Student: Which surface of the target does this minibinder cover?

Tutor: The target is corrinoid adenosyltransferase from Mycobacterium leprae, and the site spans helices, strands and nearby loops, mixing aromatic and aliphatic side chains with polar ones. All structures and binding effects discussed here are computed predictions, not measurements.

Student: The target sequence is: MAIHLTRIYTRTGDNGTTGLSDFSRVAKTDLRLVAYADCDETNSAIGVALALGNPDQKITDVLQQIQNDLFDAGADLSTPMQDSVRNPEYPQLRITQTHIDRLEEWCDTYNTPLPTLNSFVLPGGSPLSALLHVARTVARRAERSAWAAVEAHPGVVSMLPAKYLNRLSDLLFILSRVANTGNDVLWRPGG

The 64-residue starting binder is: SRKEEAREAFAFLQGAIFYGLKEGPFDYEFIADVLKDYIKNGKFPEVRRYARKMLKALREELAR

Computed backbone of the complex, before any changes:
Amino acid sequence: MAIHLTRIYTRTGDNGTTGLSDFSRVAKTDLRLVAYADCDETNSAIGVALALGNPDQKITDVLQQIQNDLFDAGADLSTPMQDSVRNPEYPQLRITQTHIDRLEEWCDTYNTPLPTLNSFVLPGGSPLSALLHVARTVARRAERSAWAAVEAHPGVVSMLPAKYLNRLSDLLFILSRVANTGNDVLWRPGG
Amino acid sequence: SRKEEAREAFAFLQGAIFYGLKEGPFDYEFIADVLKDYIKNGKFPEVRRYARKMLKALREELAR
């Protein structure tokens, strides 16, 4: 690519709006953009876990693939489903069932050797476990935002990004347990 | 494969549009430049057609 950026900023978003993929303008407070932003935050939280948690290579590869998927999820949330009908000859960035199935396969792989829990886990332990728990709770907020976008825009927003985020939170929980080698501190109700 | 490479080229243009509209330092001029570059130098004819369609849509939006 021979194009060079010469400006660091623009003013196109200074009036509280931004563009969709069809170049129409929407408010930055649109629930689709809130969901996109929460996916971006989930991705950043995973990046912190990678940088500071020092996961092994297998977990690193899993987390980096999830970061790539979260870019696709953000794009999907901002791409009206009607665009697929209007432009059937062009593939679009979408979360598919294959993305979700892969998360489920990882959940099964990493959960099988873990000991059975008989109470809720107190988030913490190793640095990696603590940071994965942060990413898990951020992913849970992103899932709520994605469902709110689906509800606010019936037939416009795919449900698959929300389903992906739901399963992702399960995987992040499982990986946080792996990061503690199954030695989690458990909640004692009432003290 | 050639099919996979064309899919990646579509994804690149769609990502450039998506992030060019939402992420900080970019504007319609940047998006137009990416689309023009692919129209001129892009490997896959179907991706070049997509880029031309999107450049036309961009110019129509700017004219409003």

What happens with the binder mutations F10->Y and F18->Y?

Tutor: The design ranks as poorly as the start, which remains the incumbent, our best so far. Each mutation adds a hydroxyl to a ring in helix 1, but neither binder is placed reliably on the target, so there are no contacts to compare.

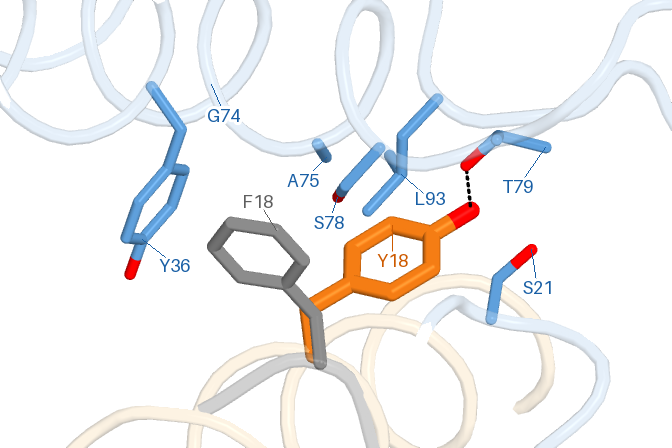
F18->Y near target Y36, G74, A75 and S78, with the old side chain gray, the new one orange and target residues blue. Dashes in these pictures mark polar contacts in a single prediction; the text goes by what most predictions agree on, which may be fewer bonds.

Student: What about Q14->F with I17->L?

Tutor: The ranking stays just as low. Helix 1 trades an amide for an aromatic ring and rearranges an aliphatic branch, and the binder's placement remains uncertain.

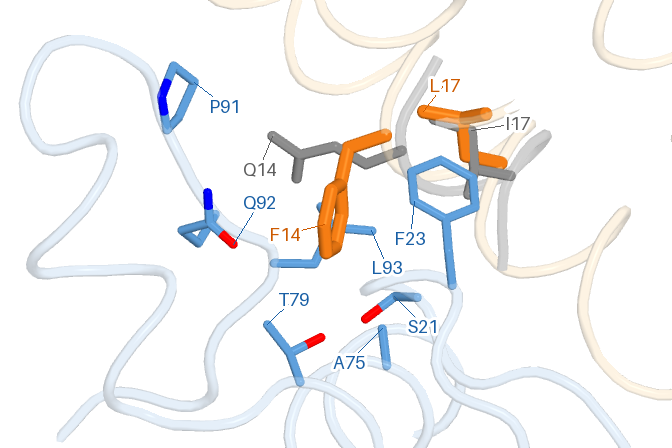
Q14->F and I17->L beside target S21, F23, Q92 and L93.

Student: And L21->I with P25->G?

Tutor: Again the ranking is unchanged. Isoleucine brings branching nearer the backbone of helix 1, and glycine generally loosens a loop, but no dependable binding mode emerges.

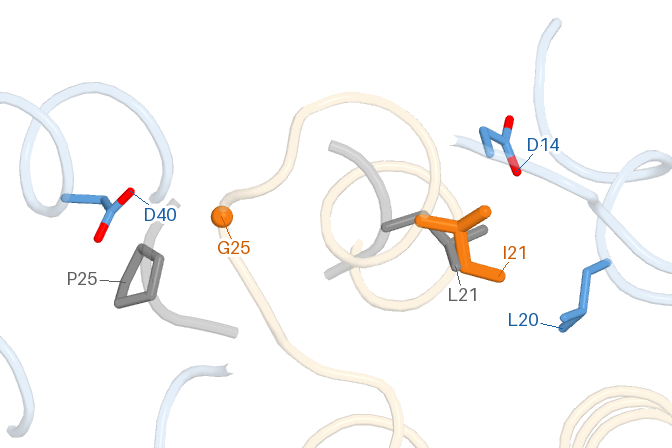
L21->I and P25->G near target D14, L20 and D40, with the old binder overlaid on the new pose.

Student: How does I17->L fare alongside G24->S?

Tutor: It ranks level with the start, which stays the incumbent. Reshaping the helix 1 side chain and adding a small polar one to the loop leaves the docking unresolved.

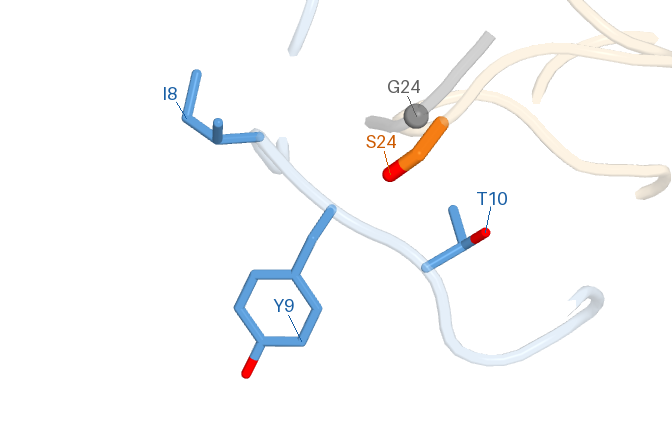
G24->S near target I8, Y9 and T10.

Student: What does F18->Y do with F26->N?

Tutor: This design ranks far higher and becomes the incumbent. The binder now has a defined position: its Y18 in helix 1 nestles against target Y36, F71, G74, A75 and S78, while its loop residue N26 hydrogen-bonds to target T18. Plausibly the small target residues leave room for a ring, and an amide suits the polar strand site. Y18 does not rescue the first design, so N26 may matter, but neither mutation is tested alone.

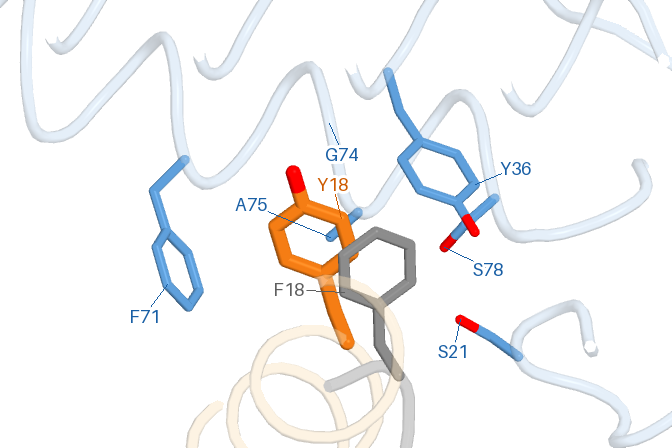
F18->Y among target Y36, F71, G74, A75 and S78.

Student: From there, what follows from L21->V and G24->D?

Tutor: The modelled interface deteriorates sharply, so neither is kept. In the incumbent, binder L21 lies against target G19, L20 and S21, while binder G24 has no lasting partner. The variant cannot be placed with confidence, so its contacts cannot tell us why.

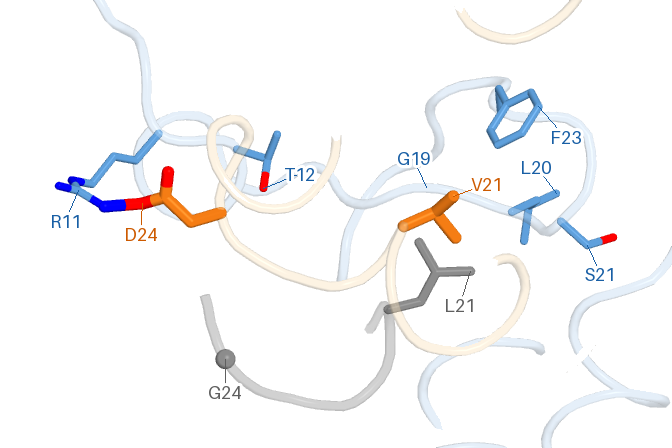
L21->V and G24->D near target T12, G19, L20 and S21.

Student: What about A6->V with M54->K?

Tutor: That ranks lower, and the incumbent stands. In helix 1, V6 loses alanine's contact with target Y90. In helix 3, M54 touches target F23 and R86, whereas K54 keeps F23 and hydrogen-bonds to the target's S21 backbone. Contacts appear elsewhere, but binder R7 and E46 also let go of target Y90, which may help explain the decline.

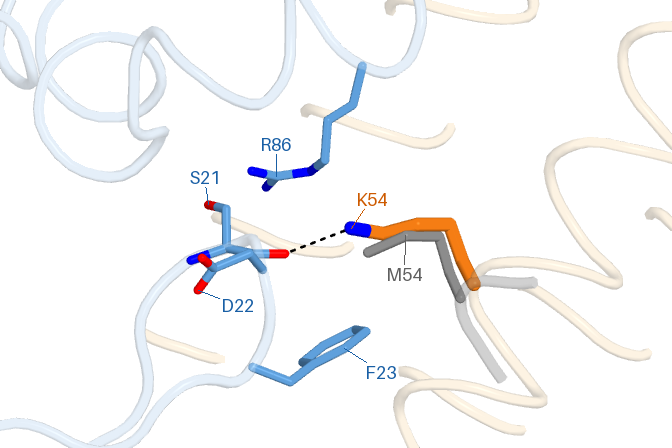
M54->K beside target S21, D22, F23 and R86.

Student: And R7->L with Y19->L?

Tutor: This too ranks lower and is set aside. Within helix 1, position 7 moves from target Y90 to P91, and position 19 still meets target F71. Despite some gains elsewhere, binder E29 loses its salt bridge to the target's own R7, and binder K22 leaves target D40. Losing these charged partners may contribute.

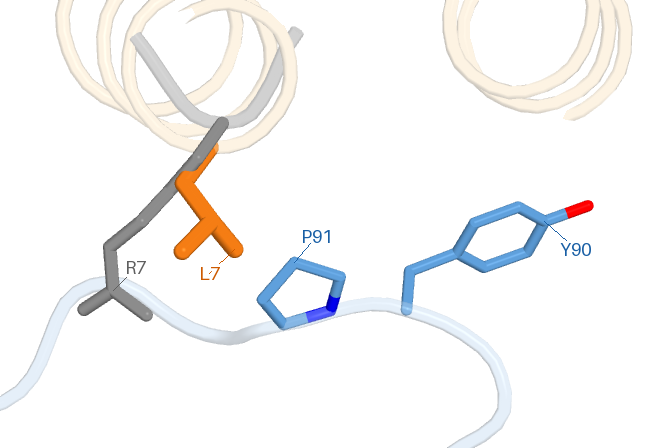
R7->L next to target Y90 and P91.

Student: How do G15->L and D33->L fare?

Tutor: The design ranks far below the incumbent and has no reliable placement. Binder G15 in helix 1 just grazes target F71 and L93, while D33 in helix 2 has no consistent target contact. Leucine may be too bulky at position 15, though the pairing leaves that unproven.

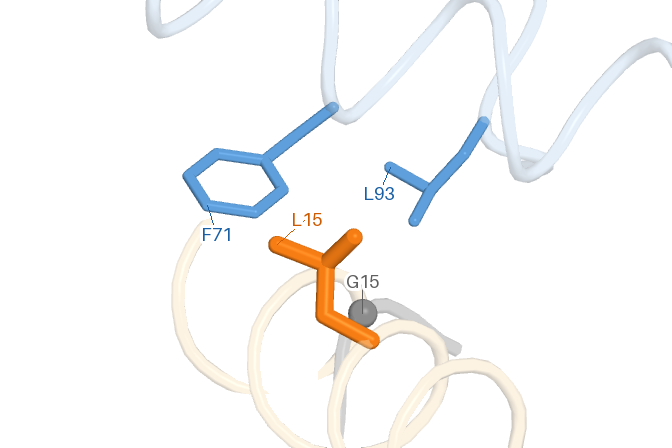
G15->L beside target F71 and L93.

Student: What happens with R7->E and E61->A?

Tutor: The modelled interface deteriorates greatly, and both are dropped. Binder R7 normally rests on target Y90, and E61 in helix 3 on target F23 and R25. Reversing one charge and trimming away another leaves the docking uncertain, and either could be responsible.

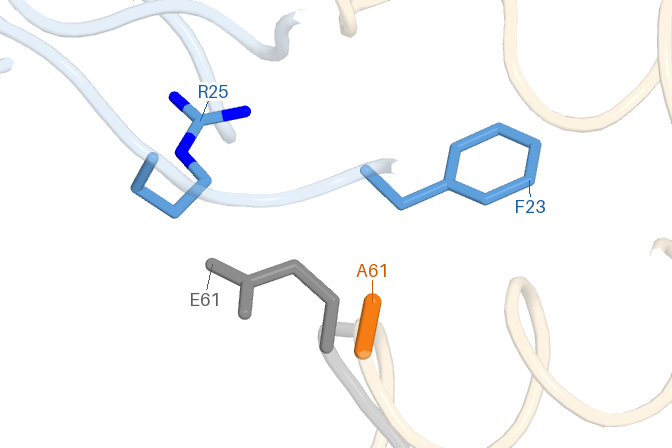
E61->A near target F23 and R25.

Student: What about Y18->F with E46->Q?

Tutor: It ranks much lower, so the incumbent holds. The ring at binder position 18 loses its hydroxyl, and E46 in helix 3, which hydrogen-bonds to target Y90, becomes neutral. That might be expected to ease repulsion from nearby target E89, but no trustworthy complex remains to show any benefit.

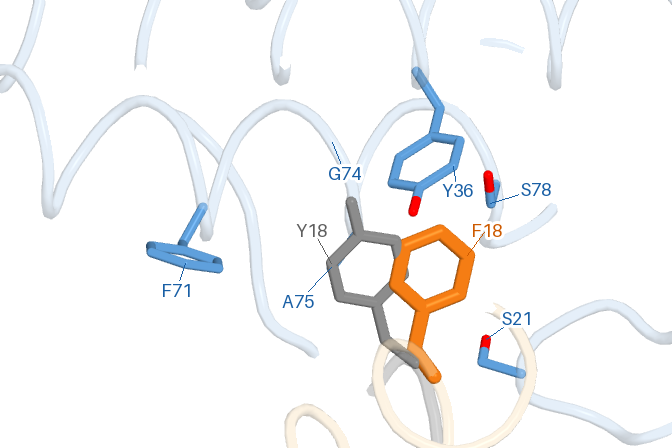
Y18->F among target S21, Y36, F71 and S78.

Student: And G15->W with L21->Q?

Tutor: This pair also ranks far lower and is discarded. With no settled binding mode, I can only infer why: tryptophan may crowd target F71 and L93, while polar glutamine may be a poor replacement for leucine against target L20.

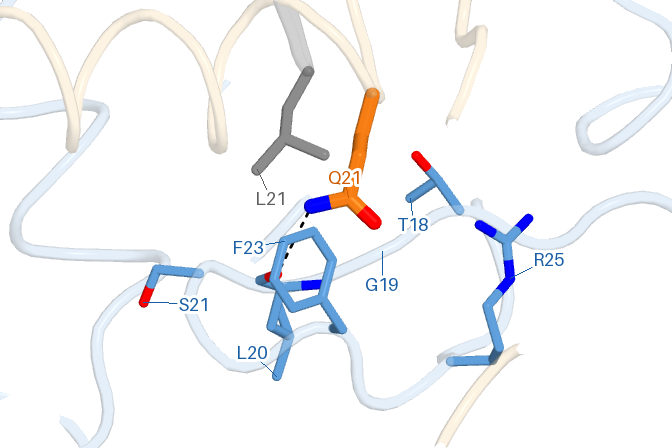
L21->Q beside target G19, L20, S21 and F23.

Student: What do N26->Y and M54->F do?

Tutor: The modelled interface deteriorates severely, leaving the incumbent in place. Rigid rings replace the loop amide that bonds to target T18 and the flexible methionine against target F23 and R86. Either might fit badly, but the new placement is too doubtful to say.

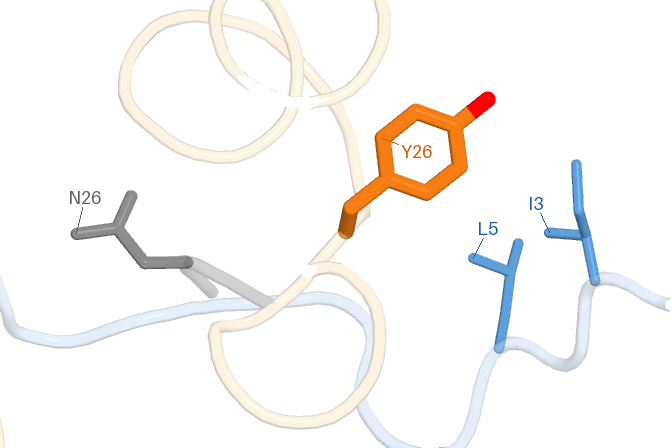
N26->Y near target I3 and L5, with the old binder overlaid on the new pose.

Student: How about Q14->H with D33->N?

Tutor: The design ranks far lower and is not kept. Binder Q14 in helix 1 lies along target Q92 and L93 and hydrogen-bonds to the L93 backbone, whereas binder D33 has no regular partner. The variant loses its defined position, perhaps because histidine cannot reproduce glutamine's reach and geometry.

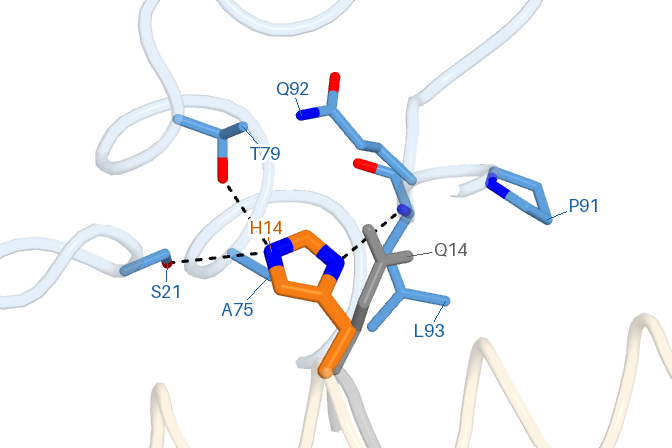
Q14->H beside target P91, Q92 and L93.

Student: What comes of F10->Y with L21->V?

Tutor: The modelled interface improves, and both mutations enter the incumbent. Binder Y10 keeps phenylalanine's contacts with target N87 and Y90. The smaller V21 retains target L20 but gives up G19 and S21, and binder N26 gains a hydrogen bond to the target's T10 backbone. These changes do not clearly explain the gain. Since L21->V fares badly alongside G24->D earlier, a pair's outcome is no verdict on each member.

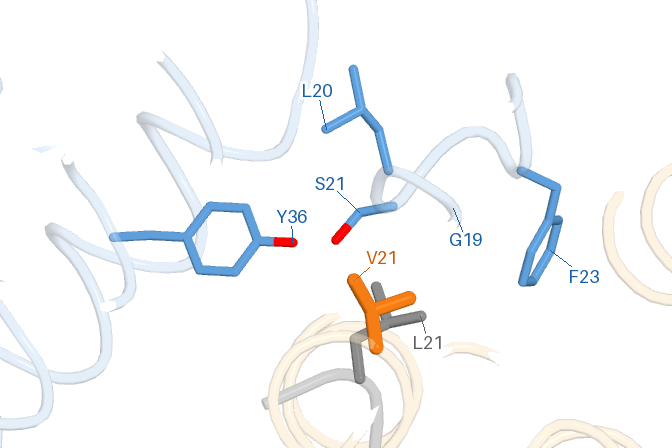
L21->V near target G19, L20, S21 and Y36.

Student: And R2->V with P25->H?

Tutor: It ranks about the same, so the incumbent stays. In helix 1, V2 loses arginine's faint touch on target Y90. In the loop, H25 exchanges proline's contacts with target G13 and T18 for Y9 and T10, and its backbone hydrogen-bonds to target T10 and T12. The binder shifts, however, and its A6 and R7 leave target Y90, so gains and losses may cancel.

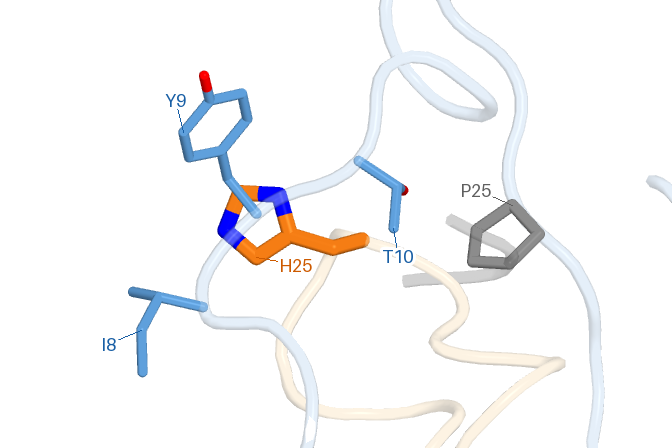
P25->H near target I8, Y9 and T10, with the old binder overlaid on the new pose.

Student: What about Y19->A with G24->D?

Tutor: This design ranks higher and takes over as incumbent. Binder Y19 leans on target L5 and F71, whereas A19 only brushes F71. In the loop, D24 forms a salt bridge with target K28, where glycine merely skims target T18. The binder shifts, and its N26 trades target T10 for hydrogen bonds to T18, R25 and the G19 backbone. V21 and D24 now coexist despite their earlier result, so context matters. Perhaps the smaller A19 lets the loop settle, though no variant isolates that.

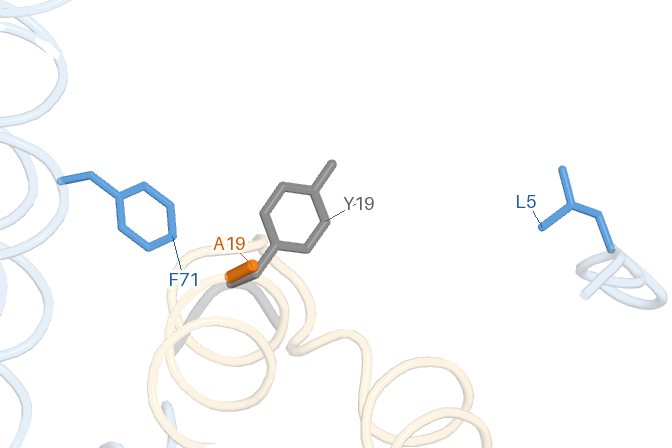
Y19->A beside target L5 and F71.

Student: How do Y18->F and V21->L fare?

Tutor: The design ranks lower, and neither is adopted. Binder F18 touches the same target residues as tyrosine, and L21 regains target G19 and S21, so the local contacts do not explain the drop. Elsewhere, contacts form near the target's N-terminus, while binder I17, K22 and Y28 lose target S21, Y36 and F23, respectively. Both designs containing Y18->F decline, which suggests a role for the hydroxyl, but each carries another mutation.

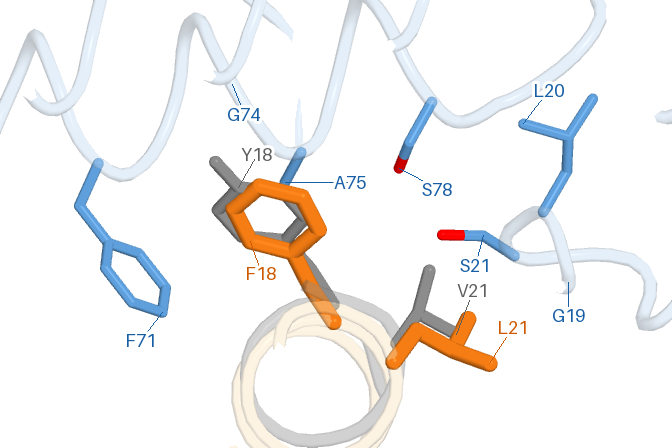
Y18->F and V21->L among target G19, L20, S21, F71 and S78.

Student: Which design ranks highest overall?

Tutor: The one carrying F10->Y, F18->Y, Y19->A, L21->V, G24->D and F26->N. It ranks far above the start, with a confidently predicted interface.

Its sequence is: SRKEEAREAYAFLQGAIYAGVKEDPNDYEFIADVLKDYIKNGKFPEVRRYARKMLKALREELAR

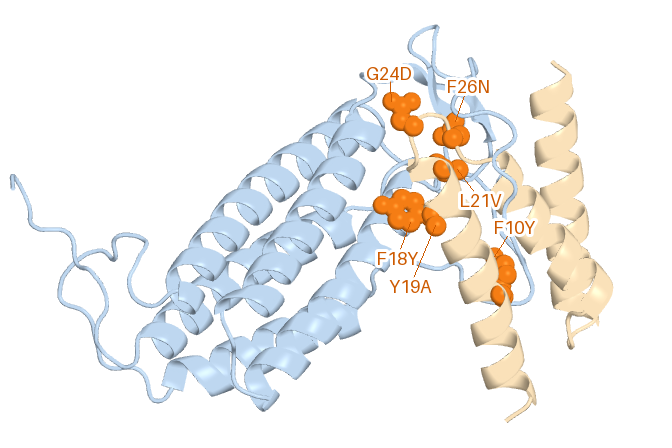
The whole final complex, with the target pale blue, the binder pale orange and side chains that differ from the start as orange spheres.

Student: So what does this target want from a binder?

Tutor: The predictions favor a first helix that sets Y18 against target Y36, F71, G74, A75 and S78. Along that helix, they favor R7 and an aromatic residue at 10 by the target's Y90 and P91 loop, glutamine at 14 bonding to the target's L93 backbone, compact valine at 21 on target L20, and positive K22 paired with target D40.

In the binder's loop, they favor short polar side chains: D24 for target K28, and N26 for target T18, G19 and R25. Target F23 draws a largely hydrophobic surround from binder I17, Y28, I31, M54, A57 and L58, with E61 alongside.

They also lean toward small residues at binder positions 15 and 19. The changes to avoid appear to be bulk at 15, a ring at 26, histidine at 14, glutamine at 21, lysine at 54 and loss of the hydroxyl at 18. Because the mutations come in pairs, each of these preferences remains an inference.